# Designing a minibinder for a Hevea brasiliensis Bet v I/Major latex protein domain-containing protein

Target sequence: MALVGKLETEIEVKSSAEKFFSTYRAKAHIVPKTHHENLLSVEVHEGDLYSSGSIKQWTFNLDGKVHTLKGKIHVDEEKKSVTSVTVEGEILNNYKSFNVTIQVIPKNEGSLVKWIWEYEKVSLDIPDPKKFQDLAINVT

Starting binder: EDEDEDEEELDKQAMIVFMDVFIEAIVFMAARPEELEDELDEDEVEEIMKEVEDIANAMLGGMEEYMKELNQ

Computed backbone of the complex, before any changes:
């Protein structure tokens, strides 16, 4: 068992990447604000809202507990990938580093969506984030 | 209770990182060219920020349901 780890999950989607992500974007306009206000805030701390290299802070209420995350975004247009590097957040109590990448690879029919987790645990007792592979499959 | 509470808490924290990446991918791969350039005024930025909030809330609902199934 190693402290430094990497997980990858690949999911085939039936549409082009642009159409796939546009569908999610369009759904946001018609989804009622169900449940309580799960998202409490998103703030841009450095850069612009859509800039590669921007730093954003997310604040969420999950099951009555407030969670925060500050992530730095890297966009690689050649690879068509987006990476969030975790700079602050409760997850860093368990991982010295925790970075997630989504990359989209065009296919003859549809696209291949890759999720890549790169992390270093603070101790060997910390589980590998394998449930996120199932989550990625479920939501993609 | 305290059985798997730490693992469930860790799952929630990592779910937030997952959502951040997914939302950013939506923004960068579905955004219009003008939204990705430094020519938006403050009103346009505010509208897009509201859209980002709507996307996040929709995803949080779905992810919470799925995480409940994983913790059965």
């Amino acid at each position: 068992m190693a402290l430094v780890g990497k997980l990858e999950t690949e999911i085939e989607v039936k549409s082009s990447a642009e159409k796939f992500f546009s569908t999610y974007r369009a759904k946001a306009h018609i989804v009622p604000k169900t449940h309580h206000e799960n998202l409490l805030s998103v703030e841009v701390h450095e850069g612009d809202l859509y800039s590669s290299g921007s730093i954003k802070q997310w604040t969420f209420n999950l099951d009555g507990k407030v969670h925060t995350l500050k992530g730095k975004i890297h966009v690689d247009e050649e690879k068509k990938s987006v990476t969030s590097v975790t700079v602050e957040g409760e997850i860093l109590n368990n991982y010295k580093s925790f970075n997630v990448t989504i990359q989209v690879i065009p296919k003859n029919e549809g696209s291949l969506v890759k999720w890549i987790w790169e992390y270093e645990k603070v101790s060997l007792d910390i589980p590998d984030p394998k449930k996120f592979q199932d989550l990625a499959i479920n939501v993609t | 209770e305290d059985e798997d509470e730490d693992e469930e808490e860790l799952d929630k924290q990592a779910m937030i990182v997952f959502m951040d990446v997914f939302i950013e991918a939506i923004v960068f791969m579905a955004a219009r060219p003008e939204e990705l350039e430094d020519e938006l005024d403050e009103d346009e930025v505010e509208e897009i920020m509201k859209e980002v909030e709507d996307i996040a809330n929709a995803m949080l609902g779905g992810m919470e349901e799925y995480m409940k199934e994983l913790n059965q």

All structures and outcomes here are computed predictions, not laboratory measurements.

## Helix 1 and its neighbors

Problem: What does I16R/E53Q do to the starting binder?

Solution: Predicted affinity falls sharply, and no reliable pose emerges. Binder Ile16 lies against target Phe60, Leu62, His67 and Leu69, a largely nonpolar patch that probably suits arginine poorly. The substitution at Glu53, beside target Leu39, may also contribute.

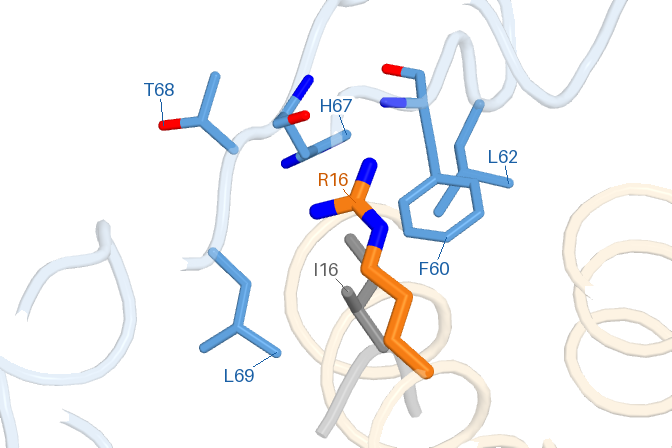
I16R on the parent pose near target Phe60 and Leu69, with the old side chain gray, the new orange and target residues blue. In every panel, a dashed line is a polar contact in that particular model; the text follows the consensus of the predictions, so the two can differ.

Problem: How does R32W/L36M fare?

Solution: Predicted binding is about unchanged, so the parent sequence stays. The binder's loop residue 32 gains a contact with target Arg25, and methionine replaces leucine against target Tyr50, while helix 3 gives up some packing.

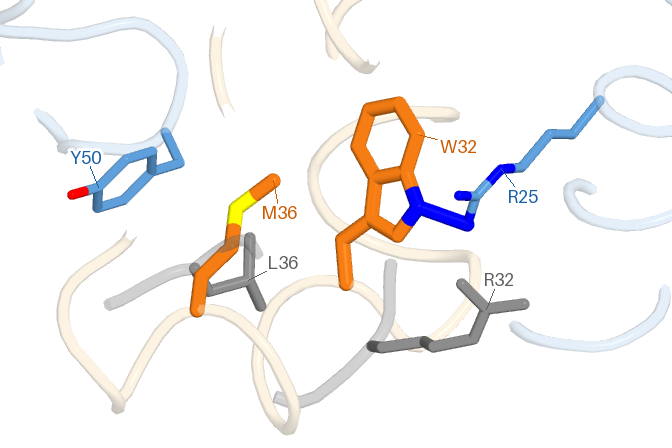
R32W/L36M with target Arg25 and Tyr50.

Problem: What follows from Q13F/D20E/F22Q?

Solution: The variant is predicted to bind far more weakly, with no dependable pose. Binder Gln13 hydrogen-bonds to the backbone of target Ile91, and Asp20 to target Trp58 and Ser84. Binder Phe22 nestles among target Phe20, Phe21, Tyr24 and Trp115. Disturbed hydrogen bonds or a polar amide among those rings could be responsible.

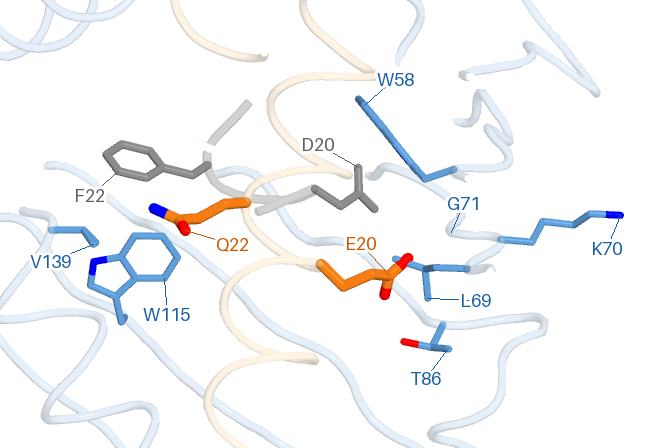
D20E/F22Q on the parent pose, with target Trp58 and Trp115.

## Around the target's Phe132 and Phe21

Problem: What is the effect of A14I/N57Q?

Solution: It is predicted to strengthen binding and becomes the parent sequence. Binder Ile14 keeps alanine's contacts with target Phe98 and Phe132 and adds Pro129, plausibly filling spare nonpolar space. Binder Gln57 retains the hydrogen bond to target Leu39's backbone and adds one to Asn38's. Either substitution could supply the gain.

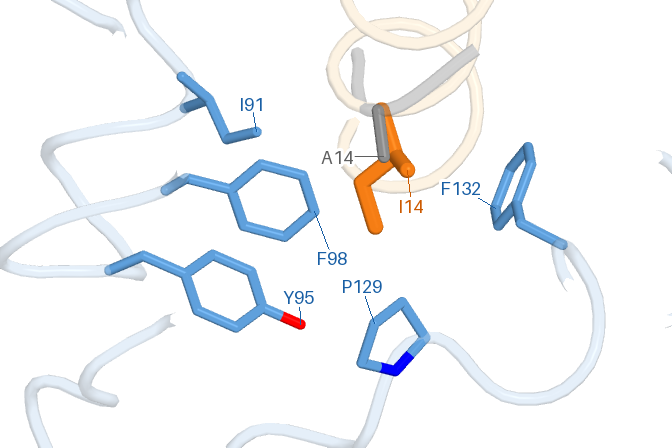
A14I with target Phe98, Pro129 and Phe132.

Problem: And if I14V/F18K comes next?

Solution: Predicted affinity drops steeply, and the pose becomes uncertain. Binder Phe18 sits among target Trp115, Trp117, Leu135, Ala136 and Val139, where burying a lysine's charge is probably costly. Shortening Ile14 may also loosen the packing.

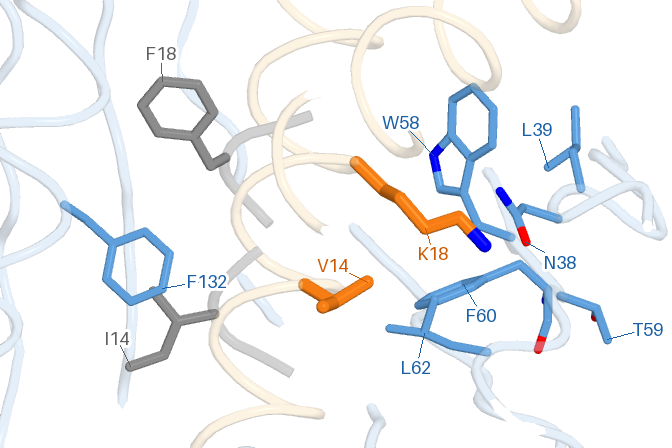
I14V/F18K on the parent pose, with target Phe60 and Phe132.

Problem: How does A25M/A58Y/Y66F compare?

Solution: This variant is predicted to bind more tightly and is carried forward. Binder Met25 extends beyond target Phe21 and Ile102 to Ser81, Val82 and Val104. Binder Tyr58 adds target Tyr24 and Lys27, while Phe66 meets Asp134 and Asn138 as well as Leu135. Fuller packing likely outweighs the backbone hydrogen bonds lost by binder Gln13 and Gln57, though no substitution is isolated.

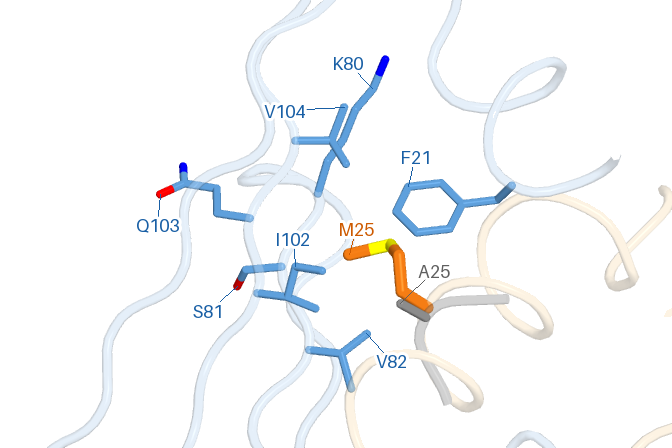
A25M with target Phe21, Val82, Ile102 and Val104.

## The target's strands and the adjoining helices

Problem: What happens with F28I/L36V/Y58K?

Solution: It is predicted to weaken binding greatly, leaving no trustworthy pose. Binder Phe28 covers target Val75, Glu77, Lys80 and Val82, Leu36 touches target Tyr50, and Tyr58 rests on the helix bearing target Tyr24. Losing both rings and shortening the leucine may strip away too much packing.

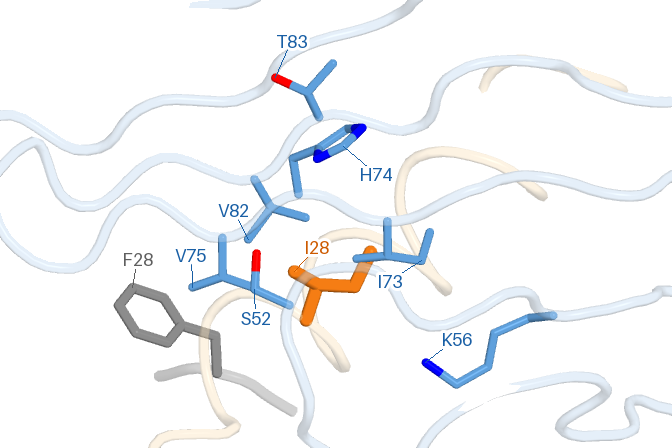
F28I on the parent pose, with target Val75 and Val82.

Problem: Where does E24R/F28L lead?

Solution: Predicted affinity falls a long way. Binder Glu24 forms a salt bridge with target Lys56, whereas arginine puts a like charge there, despite hydrogen-bonding to the backbone of target Leu49, Tyr50 and Ser51. Binder Leu28 retains only target Val75, and Asp20 loses its bond to target Ser84. Repulsion and thinner packing probably both matter.

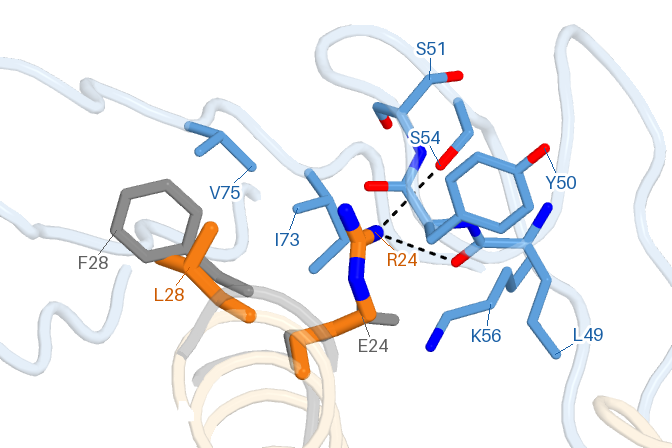
E24R/F28L with target Tyr50, Lys56 and Val75.

Problem: What does F18M do alone?

Solution: Predicted affinity rises, and this becomes the parent sequence. Binder Met18 keeps target Trp115, Trp117, Phe132 and Leu135, exchanging Val100 for Ala136, and binder Gln57 regains its bond to target Leu39. The pocket thus needs no ring from the binder. A flexible side chain that, unlike lysine, remains nonpolar may simply fit better.

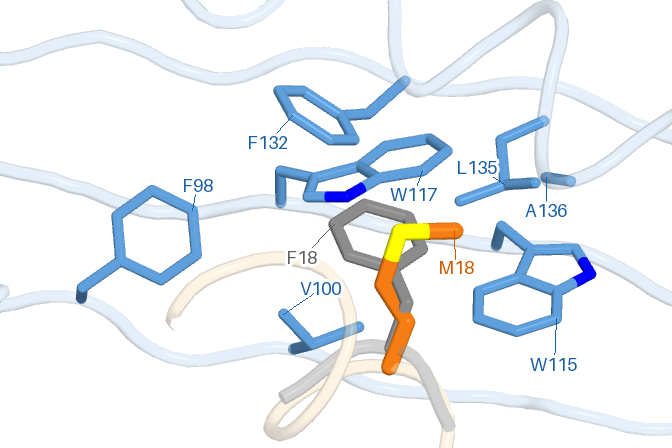
F18M with target Trp115, Trp117, Phe132 and Leu135.

Problem: What comes of E24P/I26S/A56K?

Solution: Much weaker binding is predicted, without a settled pose. Proline removes the salt bridge to target Lys56 and may distort helix 1. Serine offers little to target Phe21, Tyr24 and Arg25, which binder Ile26 contacts, and lysine may crowd target Trp58, which binder Ala56 touches.

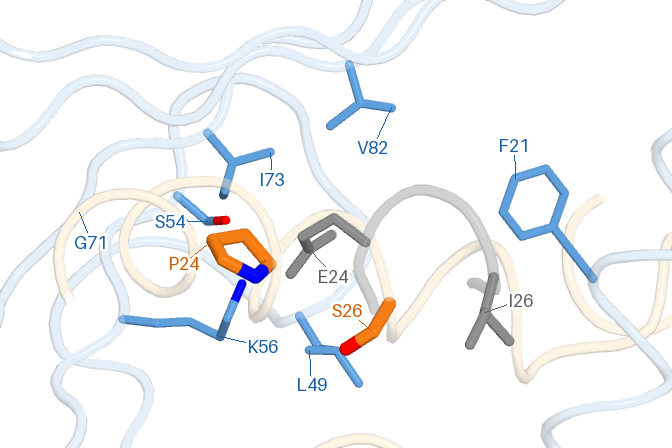
E24P/I26S on the parent pose, with target Phe21 and Lys56.

Problem: How does the binder respond to I16H/F28D/E51R?

Solution: Its predicted affinity plunges, and no convincing pose remains. Binder Ile16, against target Trp58, Phe60 and Leu69, turns polar, and Phe28 becomes a charge beside target valines. Binder Glu51's salt bridge with target Arg25 gives way to like charges. Each is a plausible cause.

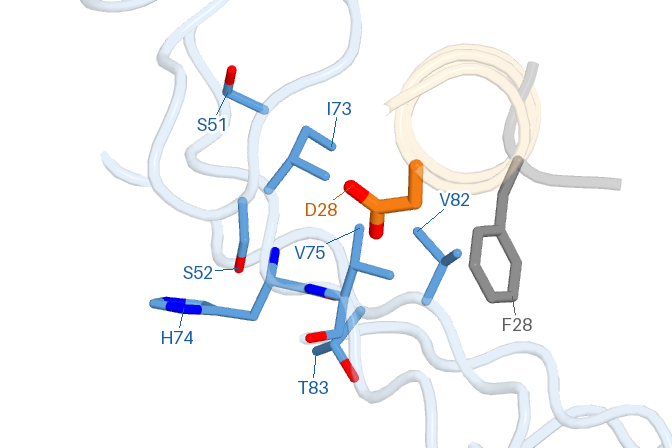
F28D on the parent pose, with target Val75 and Val82.

## Along helices 3 and 1

Problem: What does V45L change?

Solution: Predicted binding holds level, and the parent sequence stands. Neither valine nor leucine at this helix 3 position touches the target consistently.

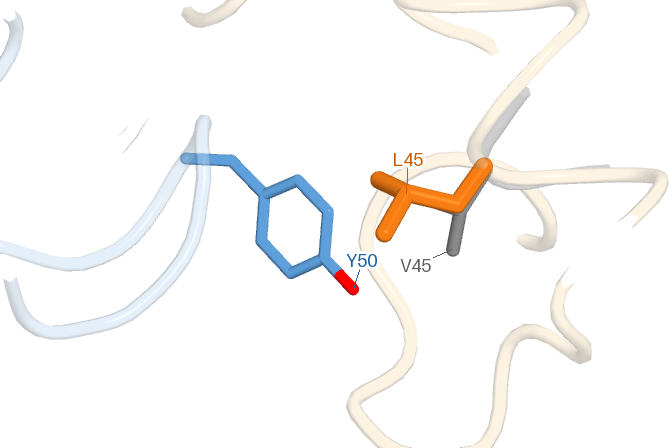
V45L with target Tyr50.

Problem: What about L10K/K12Y/M19V?

Solution: The variant is predicted to bind much more weakly and has no well-defined pose. Binder Leu10 lies against target Ile91, Asn94 and Tyr95, where a charge may be unwelcome. Binder Lys12 and Met19 lean on target Phe60 and Trp58 respectively, and reshaping either could add to the loss.

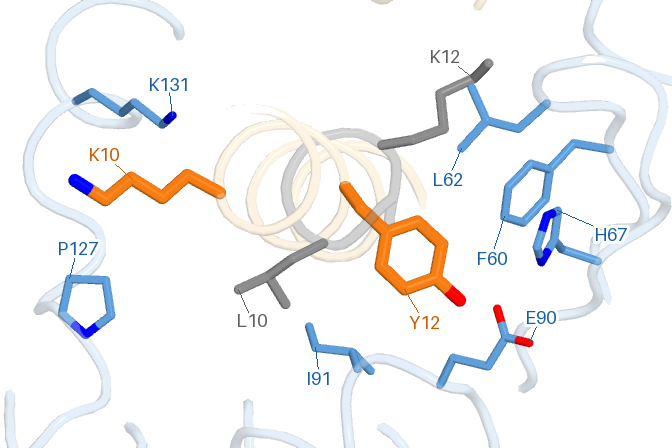
L10K/K12Y on the parent pose, with target Phe60 and Ile91.

Problem: How does A30G turn out?

Solution: Predicted affinity stays about the same, and the parent sequence is kept. Binder Ala30 touches target Ser22, whereas glycine only grazes Arg25, suggesting that the methyl group contributes little.

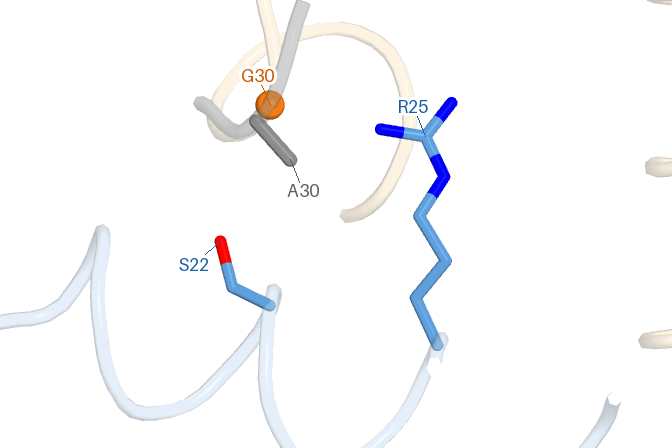
A30G with target Ser22 and Arg25.

Problem: What results from E24V/E53D?

Solution: It is predicted to weaken binding severely, with no credible pose. Valine cannot pair with target Lys56, and aspartate shortens binder residue 53 beside target Val42. Every replacement of Glu24 accompanies a large loss, which implicates the salt bridge, although none is tested alone.

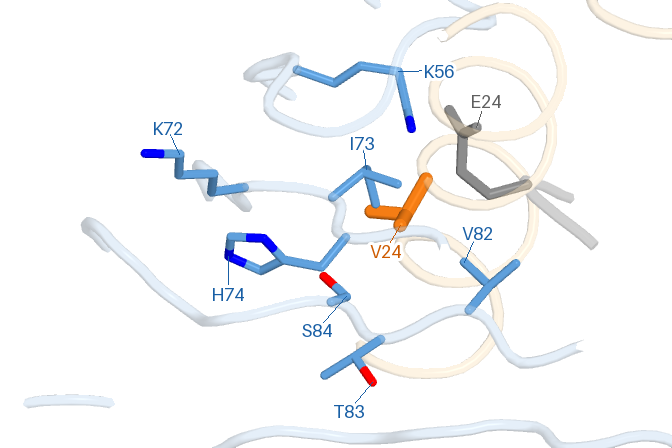
E24V on the parent pose, with target Lys56, Ile73 and Val82.

Problem: What is the outcome of I26F/Q57M?

Solution: Predicted binding is essentially unchanged, so neither substitution is kept. Binder Phe26 holds target Phe21 and Arg25 but loses Tyr24. Binder Met57 still touches target Leu39 without the backbone hydrogen bond, so that bond appears dispensable here.

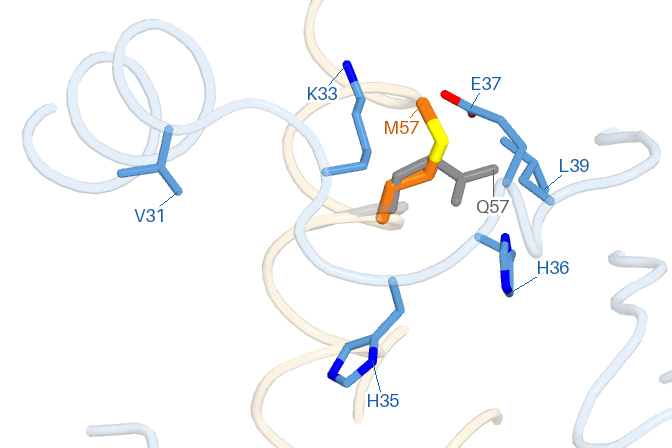
Q57M with target His36 and Leu39.

## The whole interface

The best design carries A14I/F18M/A25M/N57Q/A58Y/Y66F and is predicted to bind far more tightly than the start, with a confidently modelled interface.

Final binder: EDEDEDEEELDKQIMIVMMDVFIEMIVFMAARPEELEDELDEDEVEEIMKEVEDIAQYMLGGMEEFMKELNQ

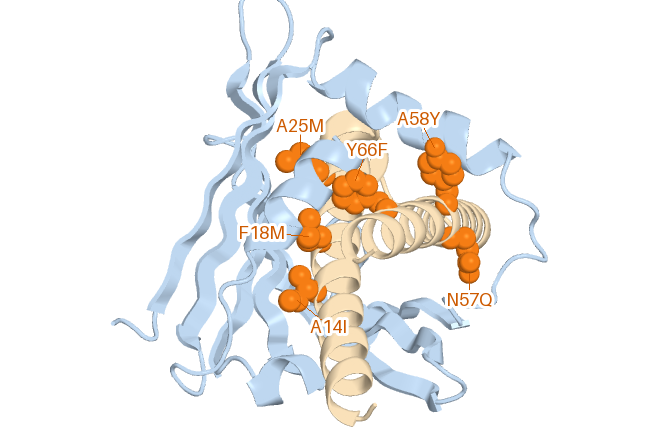
The final complex, with the target pale blue, the binder pale orange and side chains that differ from the start as orange spheres.

The predictions favor a largely nonpolar helix 1. Binder Ile14 and Met18 pack around target Phe132, Ile16 against Phe60, Phe22 and Met25 against Phe21, and Phe28 over Val75 and Val82. On helix 3, aromatic side chains at 58 and 66 suit the surfaces near target Tyr24 and Leu135. Only Met18's benefit is isolated.

They also favor keeping acidic binder residues opposite target bases: Asp20 and Glu24 by Lys56, and Glu51 by Arg25. Positions 30, 32 and 45 tolerate the substitutions tried. Judging from combined variants, the changes to avoid are charged or polar side chains at 10, 16, 18 and 22, smaller ones at 28, and loss of the acid at 24.